# Fitting an antibody to the strands of a fungal GSKIP domain

A glutamate near the end of a strand is the most distinctive residue at this site: the starting antibody reaches it with both a hydrogen bond and a salt bridge. It belongs to a GSKIP domain-containing protein from Smittium megazygosporum, and the binder is an antibody Fv. Every structure and binding effect described here comes from computation, not experiment.

Target: MQDLNEELENSLKDHSYGILGYRILQSDKESSPRAYVDLLEGVTLLLQISIRGYNTVEIESNGTDNAATGKIKVGSTYESLTALLRQNSGGFREKMYTELYSALEKVKNE

Starting design: VH: EVQLQQSGAELVRPGASVKLSCTASGFDITGSNIHWVKQRPEQGLEWIGRIYPKNGNTRYAPKFQDKATITADTSSNTAYLQLSSLTSEDTAVYYCTRLQRPFRNRRTYWGQGTTLTVSS VL: DIQMTQTTSSLSASLGDRVTISCRASQDIYNYLNWYQQKPDGTVKLLIYYASNLQSGVPSRFSGSGSGTDYSLTISNLEQEDIATYFCQQEYTEHLTFGGGTKVEIK

Backbone model:
């Protein structure tokens, strides 16, 4: 039996290099764990995990226009947090490629 | 310029219902949650609930689940608070607000407040 | 529900004083604590977020501190314009809650 709370927390920890932060919600039932995720774009996602994958339930922008939130698709389900973040956060994509490039250069020089 | 403009003061009788409005200018409410807060004289601030206008999802404090109904009309960029079965305890100032989430250099906006008086 | 307690409902101080306002949460809120100022005319603005971060445009005489269940707002040099009621508010949970407020007056 899969522990979705543990999976959500571990996944968020693993992706912390590419986000500003996250907070696992305490007040909800455990059957559909949720978290707030602060993206580099100044957007906060309400994220939910289920046996079907990761879903963006809500989006909140710190800005005065909808440019950042208009690019993010509410309601879509992704097989992984990586897929969700790659699709919805350019800042995440840049951080991810930087991490991969740095890791490859380190191996190449050894 | 960003504003949350609230509807004018209301004087209503006990047992009636009232619908308060909160219109945003300078930003689109579909990009945020809109919250409602009650302030009785000398009692501080109470969170009533909030709506995510993009899909209509709401959440209420337990105290207000049978008292308040929060709605939004995205075409008019307006959120609403409906209060039912009014009593003297509903006499208060009601604020709509875009409350901050934790991220850097936040933007928070509060409406000017709407005074509701419930009197016979 | 997380209960937020400001035990001091009112305090008086002189111009130039250092004023400290306390707020206690009924459980650990992990620094998800904001401070708001409400002026006598009813206008509300954010002063401090995430316990200690000064909001843009807020004078540096305001500061926040604390962790766990105990938090404070400090005004290092009280000015006339600081006459207001100050509220703490937790956002650790989806059910937001406010402290009862502390009114600051000039002697």
């Amino acid at each position: 039996m899969q522990d979705l709370n543990e999976e959500l927390e571990n996944s968020l920890k693993d992706h912390s290099y590419g986000i500003l932060g996250y907070r696992i919600l305490q007040s909800d039932k455990e059957s559909s764990p949720r978290a707030y995720v602060d993206l580099l774009e100044g957007v906060t996602l309400l994220l939910q995990i289920s046996i079907r994958g990761y879903n963006t339930v809500e989006i909140e922008s710190n800005g005065t226009d909808n440019a950042a939130t208009g690019k993010i698709k509410v309601g879509s389900t992704y097989e992984s947090l990586t897929a969700l973040l790659r699709q919805n956060s350019g800042g995440f994509r840049e951080k991810m490629y930087t991490e991969l490039y740095s890791a490859l250069e380190k191996v190449k020089n050894e | 310029e960003v504003q949350l403009q609230q509807s004018g003061a209301e004087l209503v009788r006990p047992g009636a219902s009232v619908k308060l409005s909160c219109t945003a200018s300078g930003f689109d409410i579909t990009g945020s949650n809109i919250h409602w807060v009650k302030q009785r004289p000398e009692q501080g601030l109470e969170w009533i609930g909030r709506i995510y206008p993009k899909n209509g999802n709401t959440r209420y404090a337990p105290k207000f689940q049978d008292k308040a109904t929060i709605t939004a009309d995205t075409s008019s960029n307006t959120a609403y608070l409906q209060l039912s079965s009014l009593t003297s305890e509903d006499t208060a100032v009601y604020y709509c607000t875009r409350l901050q989430r934790p991220f850097r250099n936040r933007r928070t906006y509060w409406g000017q407040g709407t005074t509701l008086t419930v009197s016979s | 529900d997380i209960q937020m307690t400001q035990t001091t409902s009112s305090l008086s101080a002189s111009l130039g004083d250092r004023v400290t306002i306390s707020c206690r949460a009924s459980q650990d809120i992990y620094n998800y604590l904001n401070w708001y100022q409400q002026k006598p005319d009813g206008t509300v603005k954010l002063l401090i977020y995430y316990a200690s971060n000064l909001q843009s445009g807020v004078p540096s005489r305001f500061s926040g501190s604390g962790s766990g269940t105990d938090y404070s707002l400090t005004i290092s040099n009280l000015e006339q314009e600081d006459i207001a009621t100050y509220f703490c508010q937790q956002e650790y949970t989806e059910h937001l809650t406010f402290g009862g407020g502390t009114k600051v007056e000039i002697k």

H: and L: mark the antibody's heavy and light chains, each numbered sequentially; unprefixed residues are the target's. That glutamate is Glu60. Each candidate is built on the best design so far, the incumbent, and compared with it.

## The strand from Glu58 to Ser61

H:Gln100→Ser is predicted to improve binding. The glutamine, in CDR-H3, only grazes Asn62, whereas serine hydrogen-bonds to the backbone of Ser61. A short polar side chain seems to fit this close approach better. The edit is carried forward.

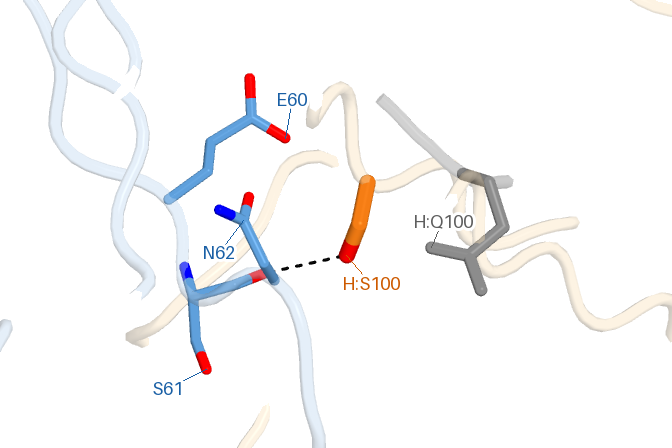
H:Gln100→Ser beside Glu60, Ser61 and Asn62, with the old side chain gray, the new one orange and target residues blue. The close-ups each come from a single predicted structure, whose polar contacts are dashed; a bond that most other predictions lack is treated as absent in the text.

H:Tyr52→Phe / L:Tyr32→Leu scores far below the incumbent, with no reliable pose. H:Tyr52 in CDR-H2 rests on Glu58, Ile59 and Val74 and hydrogen-bonds to the Ile59 backbone, while L:Tyr32 in CDR-L1 lies against Arg23. Losing a hydroxyl from one or a ring from the other could explain the drop.

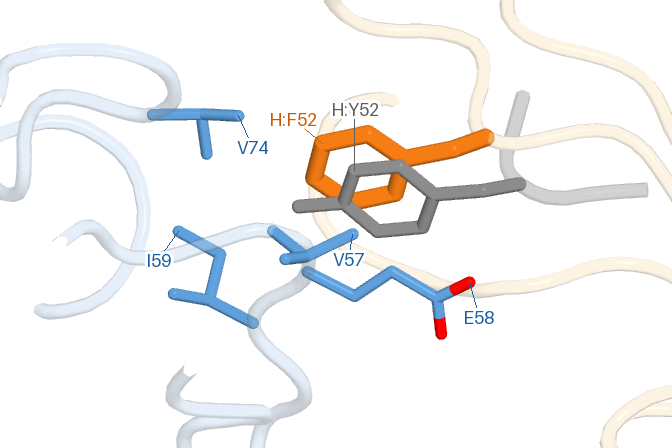
H:Tyr52→Phe with Val57, Glu58, Ile59 and Val74.

H:Gly31→Tyr / H:Arg101→His / L:Asn31→Lys is much less likely to bind, by the model, which finds no convincing placement. In the incumbent, H:Gly31 of CDR-H1 makes a backbone hydrogen bond with Ser61, H:Arg101 packs against and hydrogen-bonds to Tyr36, and L:Asn31 has no stable contact. A bulky ring replacing glycine may crowd the strand.

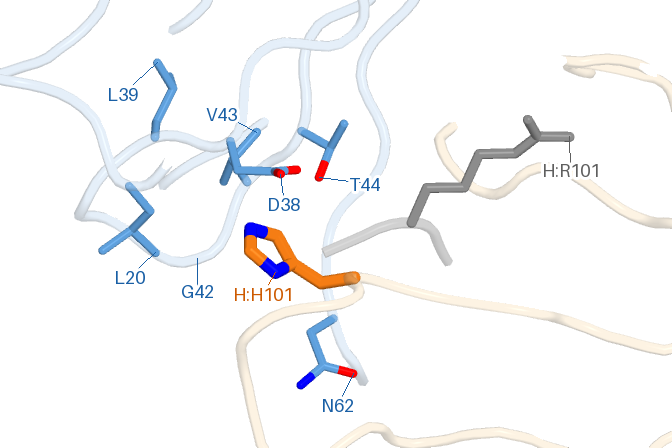
H:Arg101→His with Leu20, Asp38, Thr44 and Asn62.

## Around Tyr36, Arg23 and Gln26

H:Arg101→His / H:Asn105→Val / L:Tyr92→Val is predicted to be advantageous. Histidine gives up the arginine's hydrogen bond to Tyr36, but packs against Tyr36 and Glu60 and hydrogen-bonds to Arg23. Removing a positive charge near Arg23 may help. In CDR-L3, L:Val92 still lies against Gln26, now hydrogen-bonding backbone to backbone. Neither residue at H:105 engages the target steadily, and H:Tyr52 and H:Lys54 lose touch with Val74.

All three edits enter the incumbent and share the credit. The previous failure evidently cannot be blamed on histidine alone.

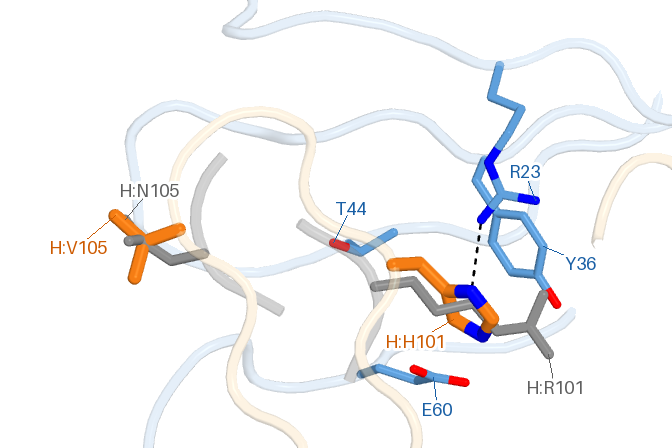
H:Arg101→His / H:Asn105→Val with Arg23, Tyr36, Thr44 and Glu60.

H:Asn33→Phe / L:Tyr32→Val / L:Val92→Pro is expected to reduce affinity sharply, and its pose is uncertain. H:Asn33 in CDR-H1 hydrogen-bonds to Glu58 and Glu60, which a phenyl ring cannot do. The light-chain edits also alter the residues lying against Arg23 and Gln26, so there are three suspects.

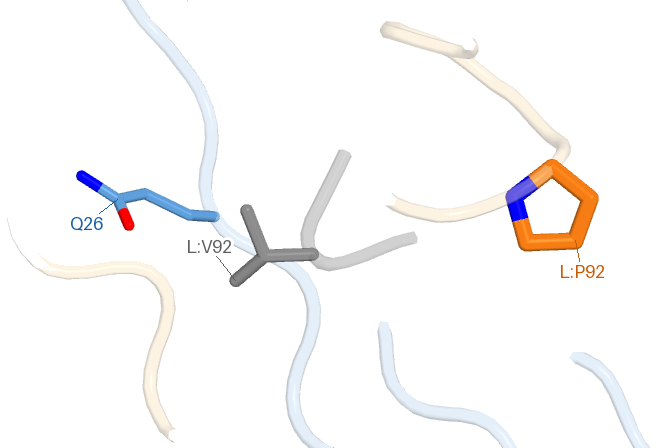
L:Val92→Pro near Gln26, overlaid on the incumbent's pose.

H:Pro102→Ile / L:Asp28→Leu is predicted to be tolerated, scoring about level. Isoleucine leans on Glu60 where proline leaned on Asn62, and L:28 merely brushes Gln26 either way. Trading one packing contact for another brings no apparent gain, and the incumbent stays.

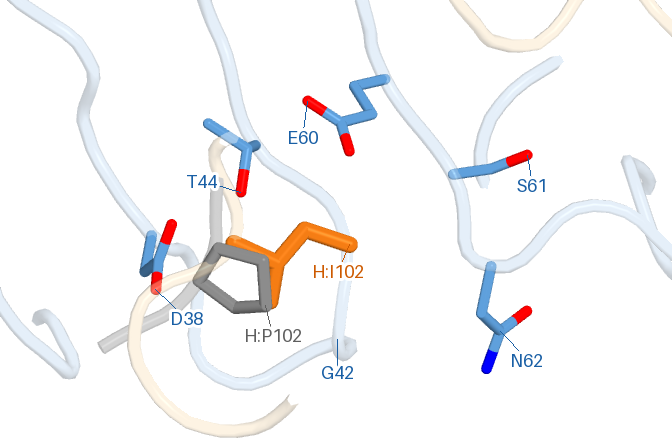
H:Pro102→Ile with Asp38, Glu60, Ser61 and Asn62.

## Charged residues across the sheet

H:Arg50→Tyr / H:Arg98→Asn / L:Tyr32→Glu is predicted to be very damaging and yields no trustworthy pose. The edits remove the arginine that pairs with Glu58, the arginine that hydrogen-bonds to the Ser61 and Gly63 backbones, and the ring against Arg23. Glutamate could in principle pair with Arg23, but any benefit is invisible in this combination.

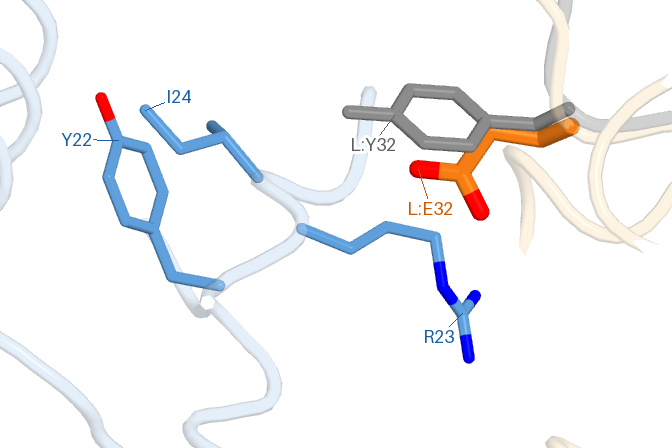
L:Tyr32→Glu near Tyr22, Arg23 and Ile24, overlaid on the incumbent's pose.

H:Tyr52→Asn / H:His101→Phe scores below the incumbent. Asparagine keeps contact with Glu58 but loses the packing and backbone hydrogen bond at Ile59. Phenylalanine packs against Arg23 instead of hydrogen-bonding to it, and leaves Tyr36 and Glu60. H:Asn33 gains a backbone hydrogen bond to Glu60, apparently too little to replace two rings that both pack and bond.

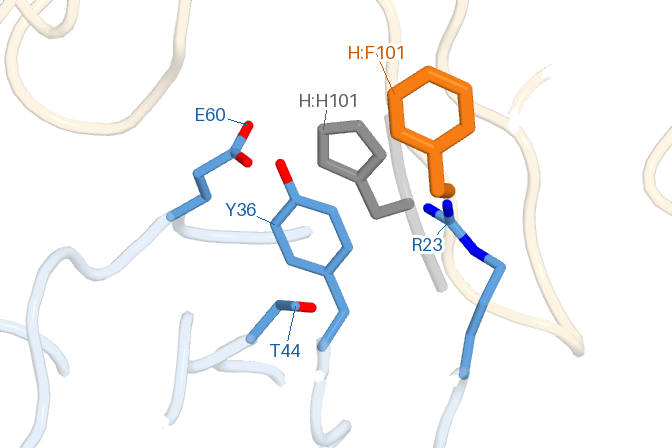
H:His101→Phe with Arg23, Tyr36, Thr44 and Glu60.

On its own, L:Glu94→Trp is predicted to impair binding severely. This CDR-L3 glutamate lies against Leu25 and forms a salt bridge with Arg34; with tryptophan, the model cannot settle on a pose. The lost charge, the added bulk or both may be responsible.

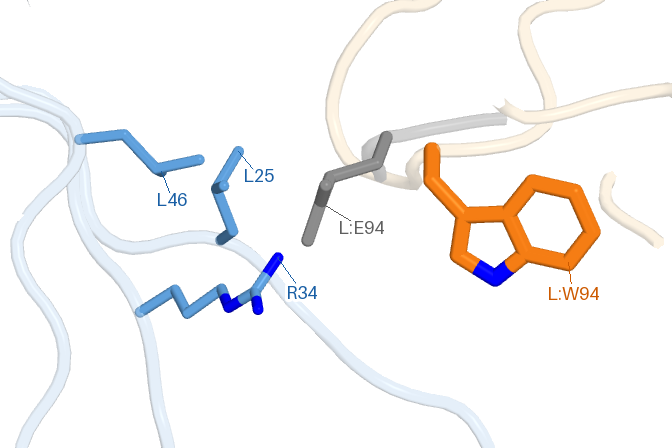
L:Glu94→Trp near Leu25, Arg34 and Leu46, overlaid on the incumbent's pose.

## The stretch from Leu20 to Gln26

H:Phe103→Leu / H:Arg104→Met is expected to reduce affinity. The phenylalanine at the CDR-H3 tip spreads over Gly21, Tyr22, Arg23 and Asp38, while leucine keeps only the backbone hydrogen bond to Asp38. Methionine packs against Leu20, which arginine hardly reached, but that probably cannot make up for the broad ring.

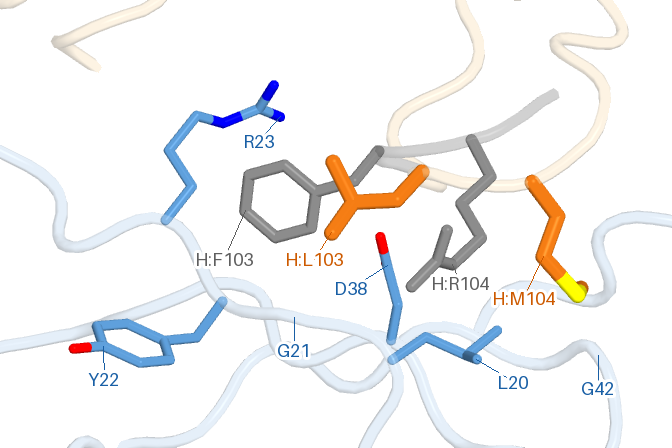
H:Phe103→Leu / H:Arg104→Met with Leu20, Gly21, Tyr22, Arg23 and Asp38.

L:Val92→Pro, now alone, scores far below the incumbent. Its packing and backbone hydrogen bond with Gln26 survive, but Arg23 loses both the packing of H:Phe103 and a backbone hydrogen bond from L:Glu91. Proline's constrained backbone may distort CDR-L3, and could account for the earlier failure that included it.

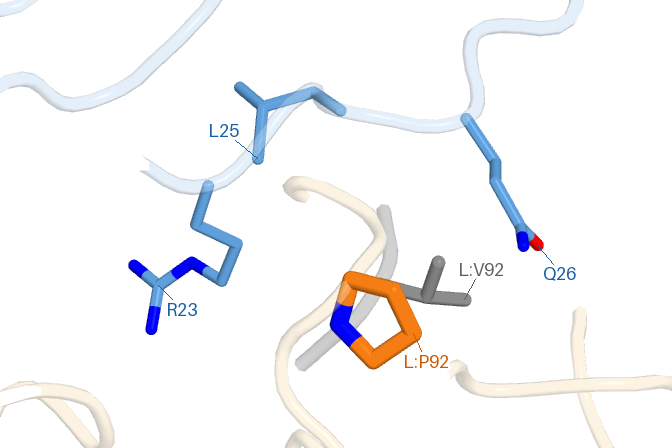
L:Val92→Pro with Arg23, Leu25 and Gln26.

H:Phe27→Gly / L:Tyr32→Val is less likely to bind, by the model. Glycine abandons the CDR-H1 ring's contact with Thr64, while valine still touches Arg23. Three hydrogen bonds also disappear: H:Asp28 to Asn66, H:Arg98 to Gly63 and H:His101 to Arg23. Removing two aromatic side chains may loosen the surrounding loops.

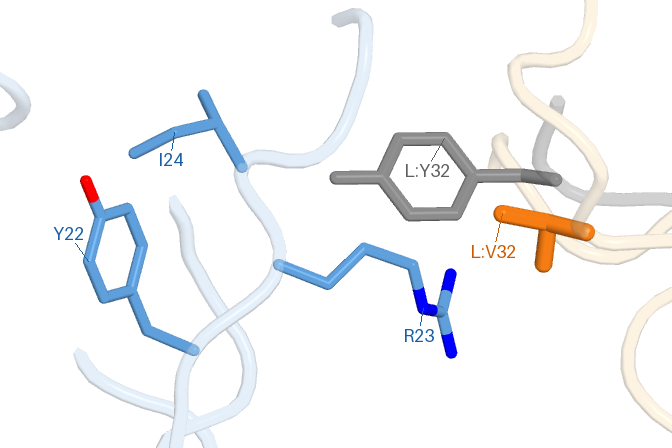
L:Tyr32→Val with Tyr22, Arg23 and Ile24.

## Asp38 and the loop around Asn66

H:Pro102→Ser / H:Arg104→Thr is expected to enhance affinity. Serine trades proline's packing on Asn62 for a hydrogen bond to Asp38. Threonine, replacing an arginine that only skimmed Leu20, bonds to Asp38 through its backbone. Small polar residues plausibly let the loop gather around this carboxylate.

Elsewhere, H:Arg98 gains packing and a salt bridge with Glu60, while H:Asn33 loses its hydrogen bond there. H:Phe27 eases off Thr64, and H:Asp28 packs against Asn66 instead of bonding to it. Both edits are kept.

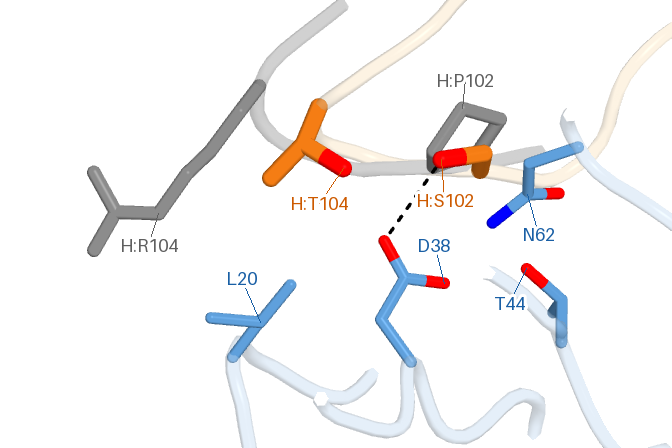
H:Pro102→Ser / H:Arg104→Thr with Leu20, Asp38, Thr44 and Asn62.

H:Phe27→His / H:Asn33→Glu / H:Asn55→Glu is predicted to be strongly damaging. H:Glu33 loses the asparagine's hydrogen bond to Glu58 and only grazes Tyr36; repulsion from Glu58 and Glu60 is a plausible cause. H:27 stays marginal, and H:Glu55 gains packing on Val74. Meanwhile, H:Arg98 stops packing against Glu60, and H:His101 shifts its hydrogen bond from Glu60 to Arg23.

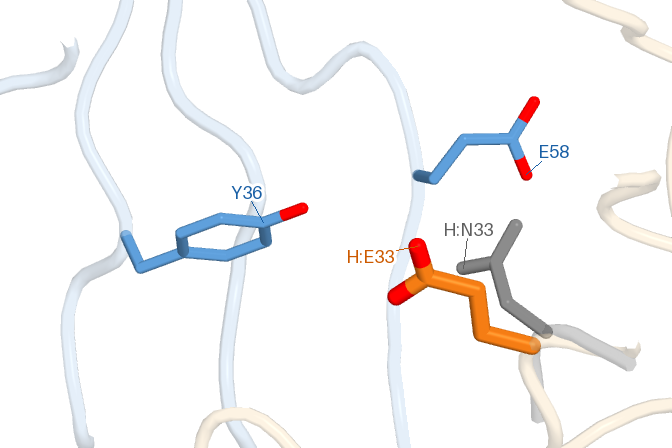
H:Asn33→Glu with Tyr36 and Glu58.

H:Asp28→Ser / H:Thr30→Lys / H:Arg50→His leaves predicted binding about unchanged. The first two edits give up packing and a hydrogen bond at Asn66. H:His50 loses the Glu58 salt bridge but also removes a positive charge near Arg34. H:Phe27 regains Thr64 and H:His101 packs against Glu60, though H:Ser100 loses its bond to that glutamate. These changes may roughly cancel, and the incumbent stays.

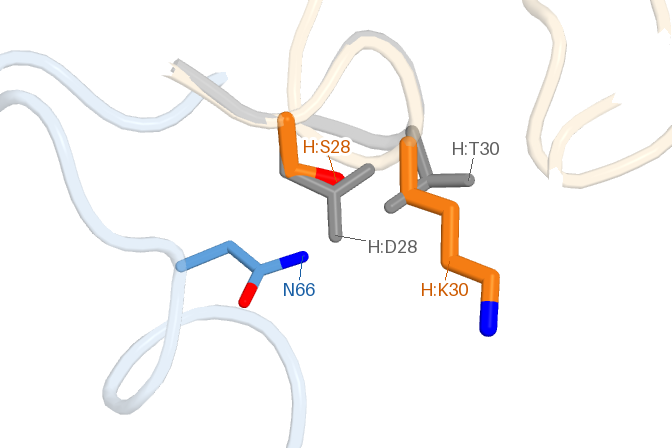
H:Asp28→Ser / H:Thr30→Lys beside Asn66.

## What this target wants

The best design carries H:Gln100→Ser / H:Arg101→His / H:Pro102→Ser / H:Arg104→Thr / H:Asn105→Val / L:Tyr92→Val. It scores far above the start, with moderate confidence in its predicted interface.

Final design: VH: EVQLQQSGAELVRPGASVKLSCTASGFDITGSNIHWVKQRPEQGLEWIGRIYPKNGNTRYAPKFQDKATITADTSSNTAYLQLSSLTSEDTAVYYCTRLSHSFTVRRTYWGQGTTLTVSS VL: DIQMTQTTSSLSASLGDRVTISCRASQDIYNYLNWYQQKPDGTVKLLIYYASNLQSGVPSRFSGSGSGTDYSLTISNLEQEDIATYFCQQEVTEHLTFGGGTKVEIK

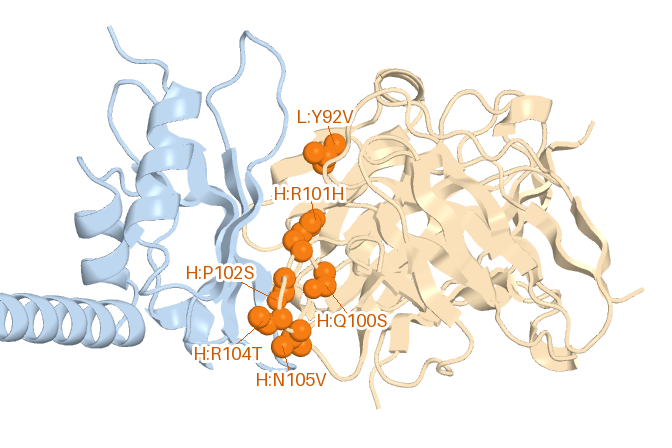
The whole final complex, with the target pale blue, the binder pale orange and side chains that differ from the start as orange spheres.

The predictions favor a CDR-H3 of compact hydrogen-bonding residues around one broad ring. H:Ser100 and H:His101 join H:Arg98 at Glu60, with the histidine also engaging Tyr36. H:Ser102 and the backbones of H:Phe103 and H:Thr104 meet Asp38, while the phenyl ring covers Gly21.

On the light chain, they favor an acidic L:Glu94 opposite Arg34, valine at L:92 against Gln26, and L:Glu91 paired with Arg23. H:Gly31, H:Asn33, H:Tyr52 and L:Tyr32 also look worth keeping, although each was changed only alongside other edits. The Asn66 contacts and the H:Arg50 salt bridge appear more negotiable.

The clearest things to avoid, by the model, are proline at L:92 and tryptophan at L:94. More tentatively, the predictions disfavor an acid or bulky ring at H:33, and smaller replacements for the aromatic residues lying across the target's strands.